# Nanobody design against a Halocynthiibacter L,D-transpeptidase family protein

Target, an L,D-transpeptidase family protein from Halocynthiibacter (possibly a single domain): MSTRDLVVTKWGARFGGRYLPCSIGRSGFTENKQEGDGATPVTPMRILSGFYRPDRISPPPLPFEMKPIGPRDIWSDDITDPLYNHLRKLPEPEYSHEKLRRSDPLYDLVLVTDYNYPNATAGAGSAIFVHIWRKRRYPTEGCIAFERQNLLWILEHWTERSRIAIRP

Starting nanobody, numbered sequentially along the chain: QVQLVESGGGLVQAGGSLRLSCAASGSLSSYYLMGWYRQAPGKERELVAAINLVSGYTYYADSVKGRFTISRDNAKNTVYLQMNSLKPEDTAVYYCAARLPDSKPYYWGQGTQVTVSS

This is the structural model for those sequences.
Amino acid sequence: MSTRDLVVTKWGARFGGRYLPCSIGRSGFTENKQEGDGATPVTPMRILSGFYRPDRISPPPLPFEMKPIGPRDIWSDDITDPLYNHLRKLPEPEYSHEKLRRSDPLYDLVLVTDYNYPNATAGAGSAIFVHIWRKRRYPTEGCIAFERQNLLWILEHWTERSRIAIRP
Amino acid sequence: QVQLVESGGGLVQAGGSLRLSCAASGSLSSYYLMGWYRQAPGKERELVAAINLVSGYTYYADSVKGRFTISRDNAKNTVYLQMNSLKPEDTAVYYCAARLPDSKPYYWGQGTQVTVSS
């Protein structure tokens, strides 16, 4: 297992020789992810891109694109949406979604993994991100989350060869 | 609070038809989305069909397109899965699932067995 990889367990994560507290899905880990199950998928993942609040945070230079969050940016979680598990913009038809621009700090820095993306199988899970936690170890709906400064440190040391590894 | 009761499963010969029913507690207008999943022995649970109860949009897995139809009856608070041209590979336990508005968790029924004999 490479020190360039972010190794995630139920007890926290290891990256670059450090242990870092993290949050995972409220239902723990799963090898059979379904939309709405609240679980973090057991699969290797890459970070493909990300979004940030330019008024709140400056990401470091990265080997993938980071885009500022727009006021109408949303992410579809509706399994009947042809753009399920993709970025959309308001106004949109009557599809369920989450807003990327939030009043809380959760998506001040948010990283898009390749779990079920960009080629999405409907119902297999959506919006598996890496982002800032609500508070220390507060569970997610399947995302992996860190304290703000720890996430920035991970990104400062992230390389194009880095991967997320899930060890249940 | 949310209760989903499946019925209509059984044994059927290949090429036959079955209609599954999912009776939901309360009005269907209280739900955002309902769907059917299936799980065969030794296989992962997979989404088969879904209906968005607000928009009317539907989804079908490629393996069932043209053979299965999802529909609703608001008066009976029931969602149906009409399964035509059944194949042995459709053999599975079929589960009804539902999602409430502004909620991420799904609710699940107990399942109904469908067995397609050759």

All structures and binding outcomes here were computed, and none was measured.

## 1. K104H

Binder Lys104, in CDR3, formed salt bridges with target Asp77 and Glu98 and lay against Glu141. K104H decreased the predicted affinity and was dropped. No reliable pose emerged, but a shorter, mostly neutral histidine was probably a poor partner for these acidic residues.

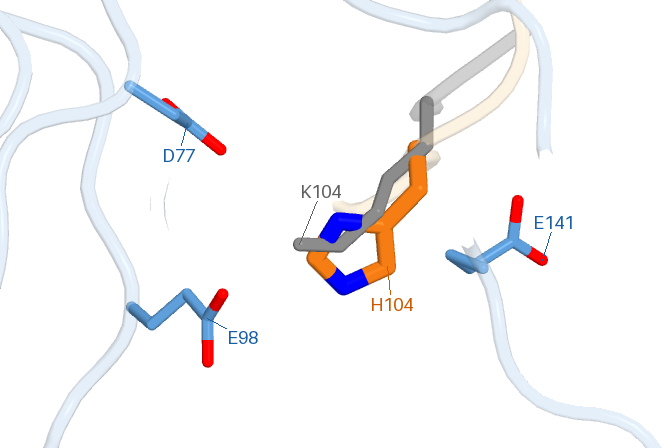
K104H near target Asp77, Glu98 and Glu141, with the old side chain gray, the new one orange and target residues blue. Here and below, any dashes link polar atoms that lie close in one sampled model; the text goes by what most predictions agree on, which may be fewer bonds.

## 2. K104R

The same lysine, facing the same acidic residues, became arginine. Predicted binding after K104R was sharply reduced, and Lys104 stayed. The pose was again uncertain. Arginine preserves the charge, so its bulkier guanidinium group may have been the problem.

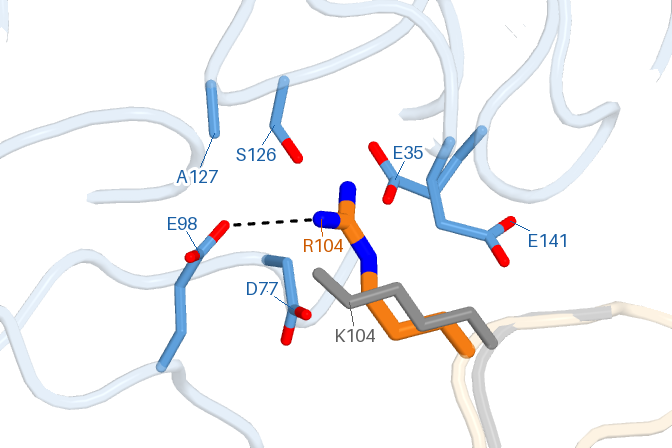
K104R with target Glu35, Asp77, Glu98, Ser126, Ala127 and Glu141.

## 3. P105Y

Binder Pro105, in CDR3, only grazed target Arg26 and Gly36. For P105Y, predicted binding was up, and this design became the parent for the next step. Tyr105 rested against Arg26, while binder Lys104 lost its Asp77 salt bridge and Glu141 contact. Aromatic rings pair well with arginine, which plausibly outweighed those losses.

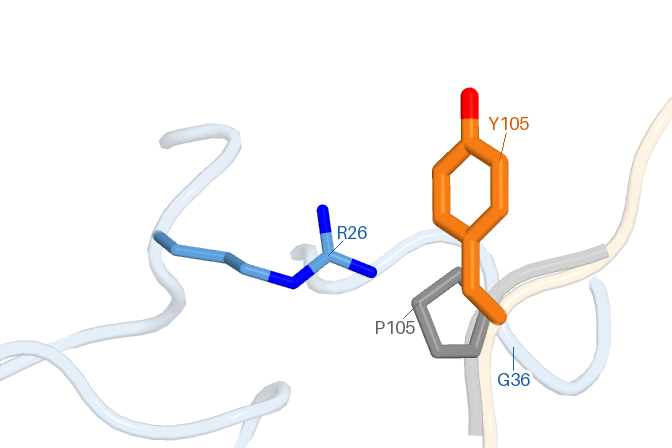
P105Y with target Arg26 and Gly36.

## 4. L33M

Binder Leu33, in CDR1, made a hydrophobic contact with target Ile79. Introducing L33M gave much looser modelled binding, so leucine was retained. The complex could not be placed with confidence. Longer, more flexible methionine may have fitted this spot less well.

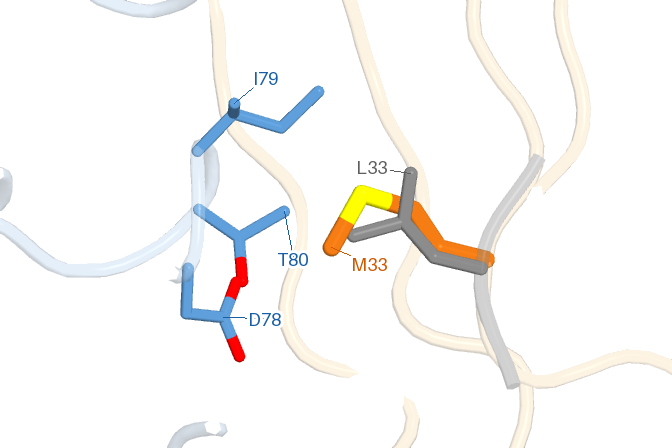
L33M with target Asp78, Ile79 and Thr80.

## 5. Y59F

Binder Tyr59, in CDR2, sat against target Thr80 and Ala122. Computed binding for Y59F was essentially unaltered, and the parent was kept. Phe59 touched the same residues, suggesting that the ring did the work and the hydroxyl added little.

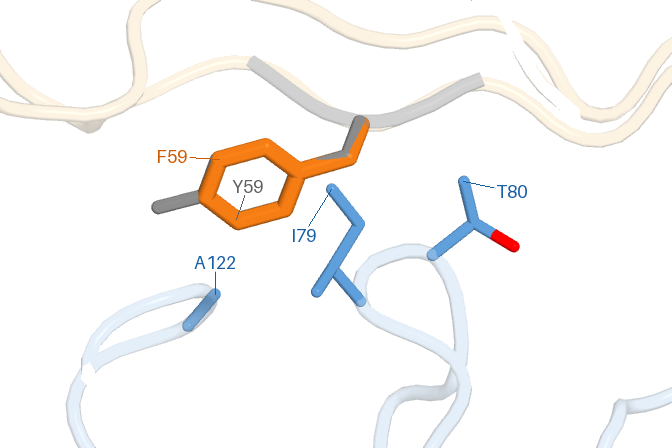
Y59F with target Ile79, Thr80 and Ala122.

## 6. Y57K

Binder Tyr57, in CDR2, leaned on target Pro93 and Tyr95. Following Y57K, the target was predicted to be bound better than by the parent, and the mutation was carried forward. Lys57 lay along Glu94 and Tyr95 and formed a salt bridge with Glu94. Lysine likely suited the site because its hydrocarbon stem preserved packing while its tip supplied a complementary charge.

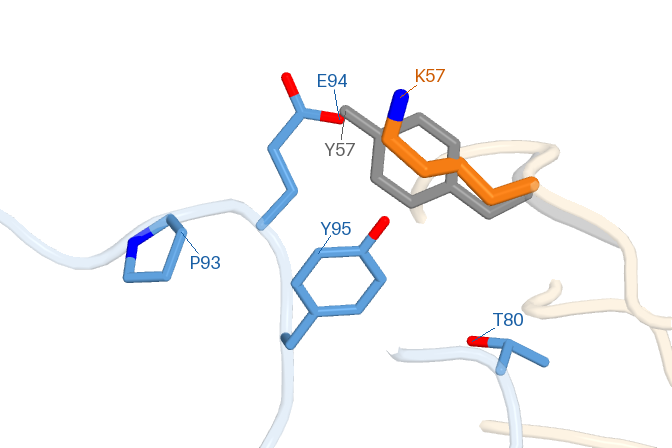
Y57K with target Thr80, Pro93, Glu94 and Tyr95.

## 7. Y105P

This step returned binder Tyr105, which rested on target Arg26, to proline. The change decreased the predicted affinity, so tyrosine stayed. Pro105 made only glancing contact with Arg26 and Gly36. Binder Lys104 regained target Glu141, but that apparently did not compensate for losing the ring against Arg26.

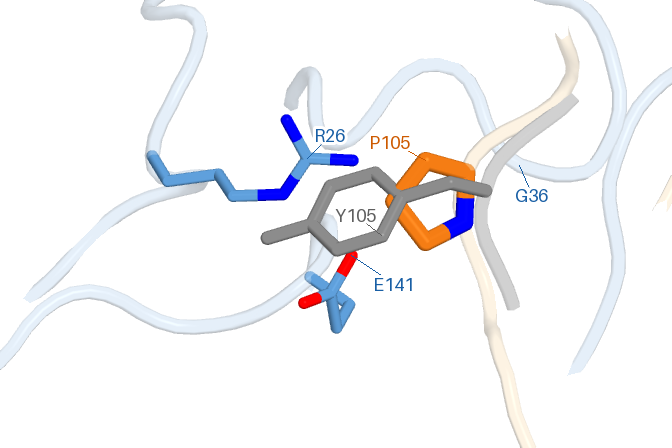
Y105P with target Arg26, Gly36 and Glu141.

## 8. Y106F

Binder Tyr106, in CDR3, contacted target Glu35, Gly36 and Ile79. Modelled binding after Y106F was greatly reduced, and the mutation was discarded. Phe106 kept Glu35 and Gly36 and added a backbone-to-backbone hydrogen bond with Gly36, but no longer reached Ile79. The hydroxyl may have helped seat the ring, although no hydrogen bond from it to the target had been seen.

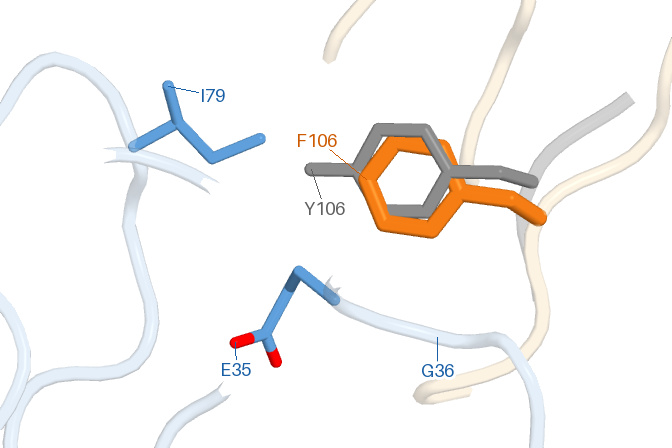
Y106F with target Glu35, Gly36 and Ile79.

## 9. P101I

Binder Pro101, in CDR3, had no persistent contact with the target. For P101I, predicted binding was up, and the design became the parent. Ile101 made no lasting contact either. Binder Lys104 exchanged its salt bridge with target Glu98 for hydrogen bonds to Ser96 and the His97 backbone, and binder Arg99 lost its salt bridge with target Asp77. These shifts did not clearly explain the gain, though removing proline may have let the loop settle differently.

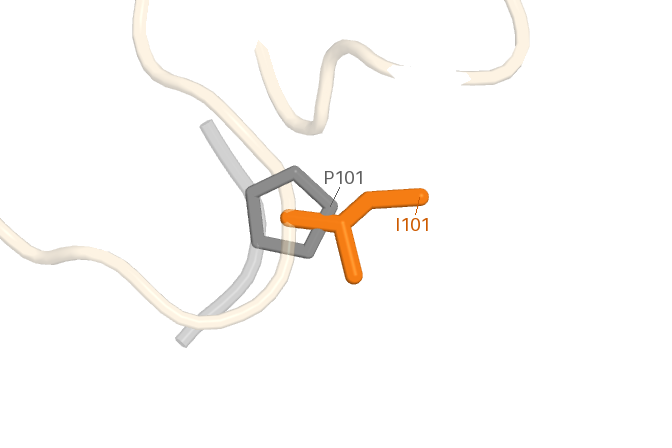
P101I, with no target residue close enough to be drawn.

## 10. Y32L

Binder Tyr32, in CDR1, touched target Asp78 and Ser96, hydrogen bonding to Asp78 and the Ser96 backbone. Introducing Y32L gave tighter predicted binding, and it was adopted. Leu32 merely brushed Ser96, but other binder residues shifted. Leu33 moved from target Ile79 to Asp78, Asn52 and Ser55 gained hydrogen bonds to the target's Glu94 backbone, and Lys104 lost those to target Ser96 and His97. Removing the large ring may have let CDR2 sit closer.

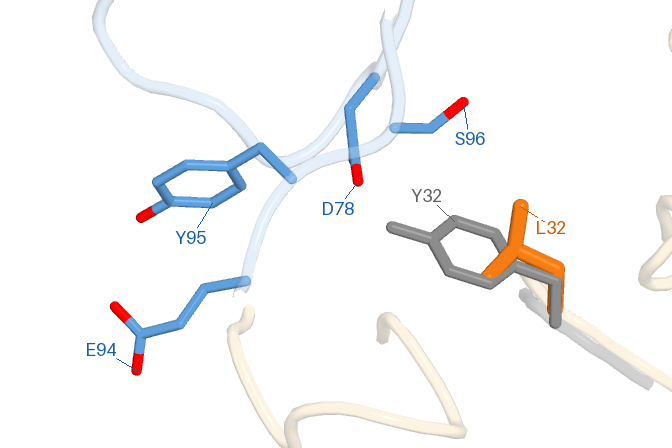
Y32L with target Asp78, Glu94, Tyr95 and Ser96.

## 11. K57Y

Binder Lys57, which touched target Tyr95 and was salt-bridged to Glu94, was changed back to tyrosine. Computed binding for K57Y was weaker, and lysine remained. Tyr57 touched only Tyr95, while binder Asn52 and Ser55 also lost their hold on target Glu94. The salt bridge therefore seemed to support the neighboring CDR2 contacts.

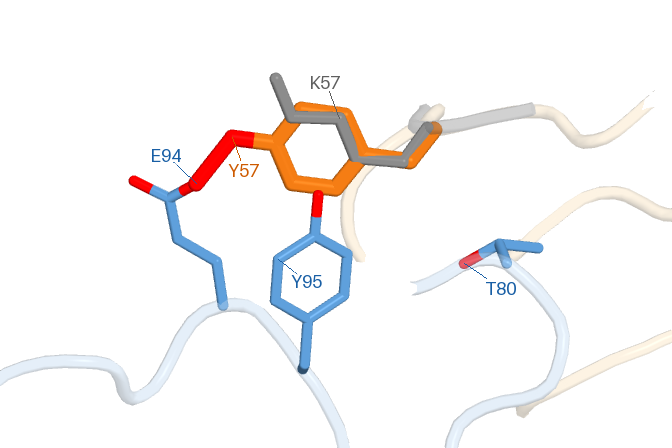
K57Y with target Thr80, Glu94 and Tyr95.

## 12. R99L

In the current parent, binder Arg99 of CDR3 again formed a salt bridge with target Asp77, and it hydrogen bonded to Ser96. Following R99L, the target was predicted to be bound far worse, so the parent stood. Leu99 made no stable contact, and binder Ser55 lost its hydrogen bond to the target's Glu94 backbone. Leucine presumably lacked both the reach and the charge for this polar site.

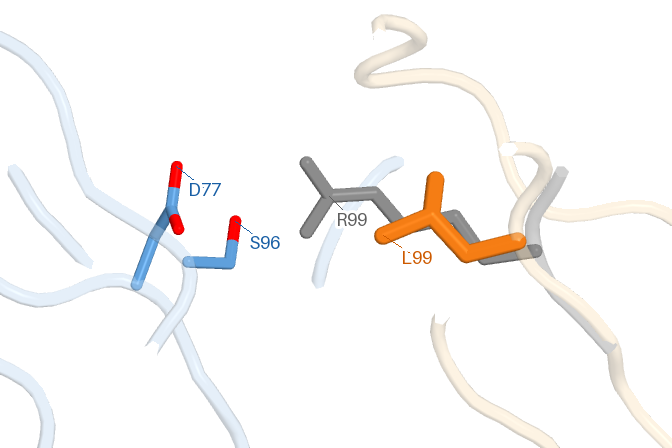
R99L with target Asp77 and Ser96.

## 13. L32I

Binder Leu32, which only skimmed target Ser96, became isoleucine. The change decreased the modelled affinity and was not kept. Ile32 made fuller contact with Ser96, so lost contacts did not account for the result. Branching next to the backbone may have suited CDR1 less well.

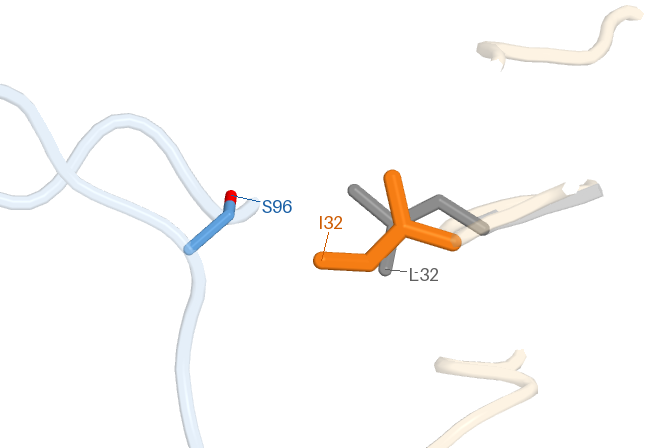
L32I with target Ser96.

## 14. R99T

Binder Arg99, the partner of target Asp77 and Ser96, was replaced with threonine. Predicted binding after R99T was greatly reduced, and arginine stayed. Thr99 had no consistent contact. Binder Lys104 picked up contacts with target Asp77, Ser96 and the His97 backbone, but binder Ser55 lost its hydrogen bond and Lys57 its salt bridge to target Glu94. Together with R99L, this suggested a need for a long, positive side chain rather than polarity alone.

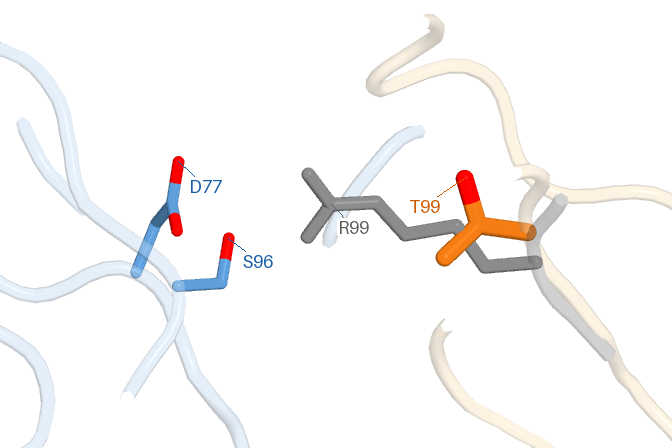
R99T with target Asp77 and Ser96.

## 15. I51H

Binder Ile51, in CDR2, had only marginal contact with target Thr80. For I51H, predicted binding was down, and isoleucine was retained. His51 was equally peripheral, and binder Leu33 regained target Ile79, leaving the decline unexplained by contacts. This position usually faces a nanobody's core, where histidine may have packed poorly.

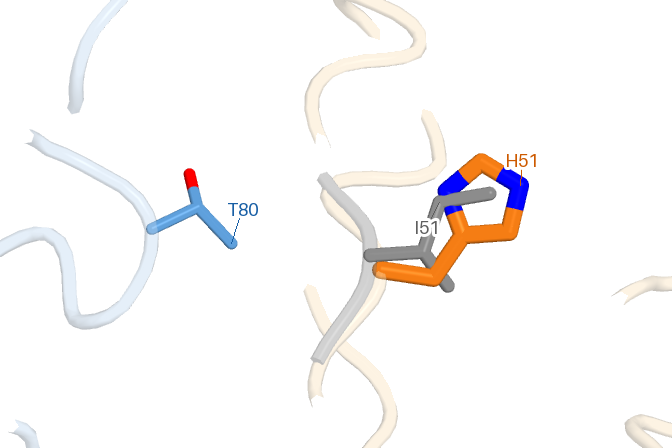
I51H with target Thr80.

## 16. N52V

Binder Asn52, in CDR2, hydrogen bonded to target Asp78 and the Glu94 backbone. Introducing N52V gave much looser predicted binding, and it was rejected. No trustworthy pose was obtained, but valine's side chain cannot form hydrogen bonds, which was the likely cause.

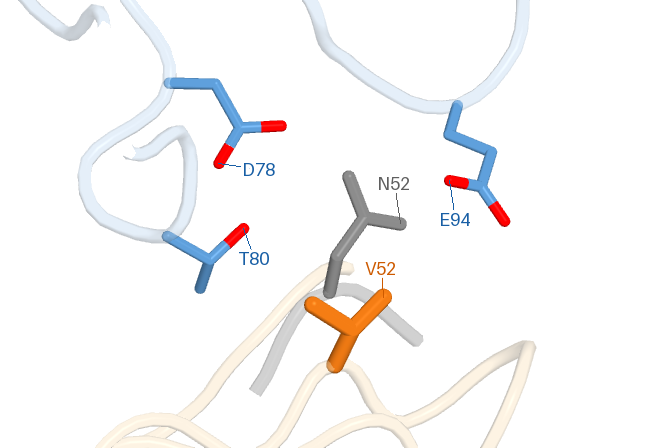
N52V with target Asp78, Thr80 and Glu94.

## Final design

The best design carried Y32L, Y57K, P101I and P105Y. It was predicted to bind far better than the starting nanobody, with a confidently modelled interface.

Final sequence: QVQLVESGGGLVQAGGSLRLSCAASGSLSSYLLMGWYRQAPGKERELVAAINLVSGKTYYADSVKGRFTISRDNAKNTVYLQMNSLKPEDTAVYYCAARLIDSKYYYWGQGTQVTVSS

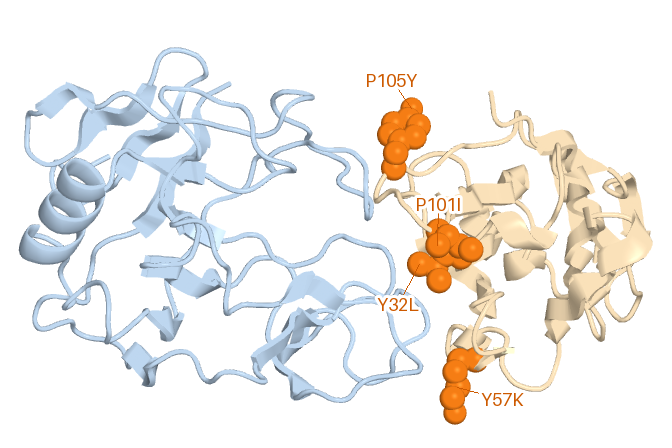
The final complex, with the target pale blue, the binder pale orange and side chains that differ from the start as orange spheres.

## What the predictions favored

The predictions favored charged and polar partners for the target's acidic loops. Binder Arg99 and Lys104 paired with target Asp77, Lys57 with Glu94, and Asn52 hydrogen bonded to Asp78 and the Glu94 backbone, which Ser55 also held.

Packing came from binder Tyr106 against target Glu35, Gly36 and Ile79, from Leu33 against Asp78, and from an aromatic ring at binder position 59, tyrosine or phenylalanine, against Thr80 and Ala122. Tyrosine beat proline at binder position 105, probably through target Arg26, although that contact was not among the final model's main ones. Leucine at 32 and isoleucine at 51 and 101 were preferred despite little direct contact. The binder's contacts with target Gln34 (Tyr37, Arg45, Trp108) and Ile79 (Leu47, Ala50) went untested.

The predictions argued against removing the charge at binder positions 57 and 99 or the amide at 52. They also disfavored the seemingly conservative K104R, L33M, Y106F and L32I, so at these sites the exact side chain appeared to matter as much as its chemical class.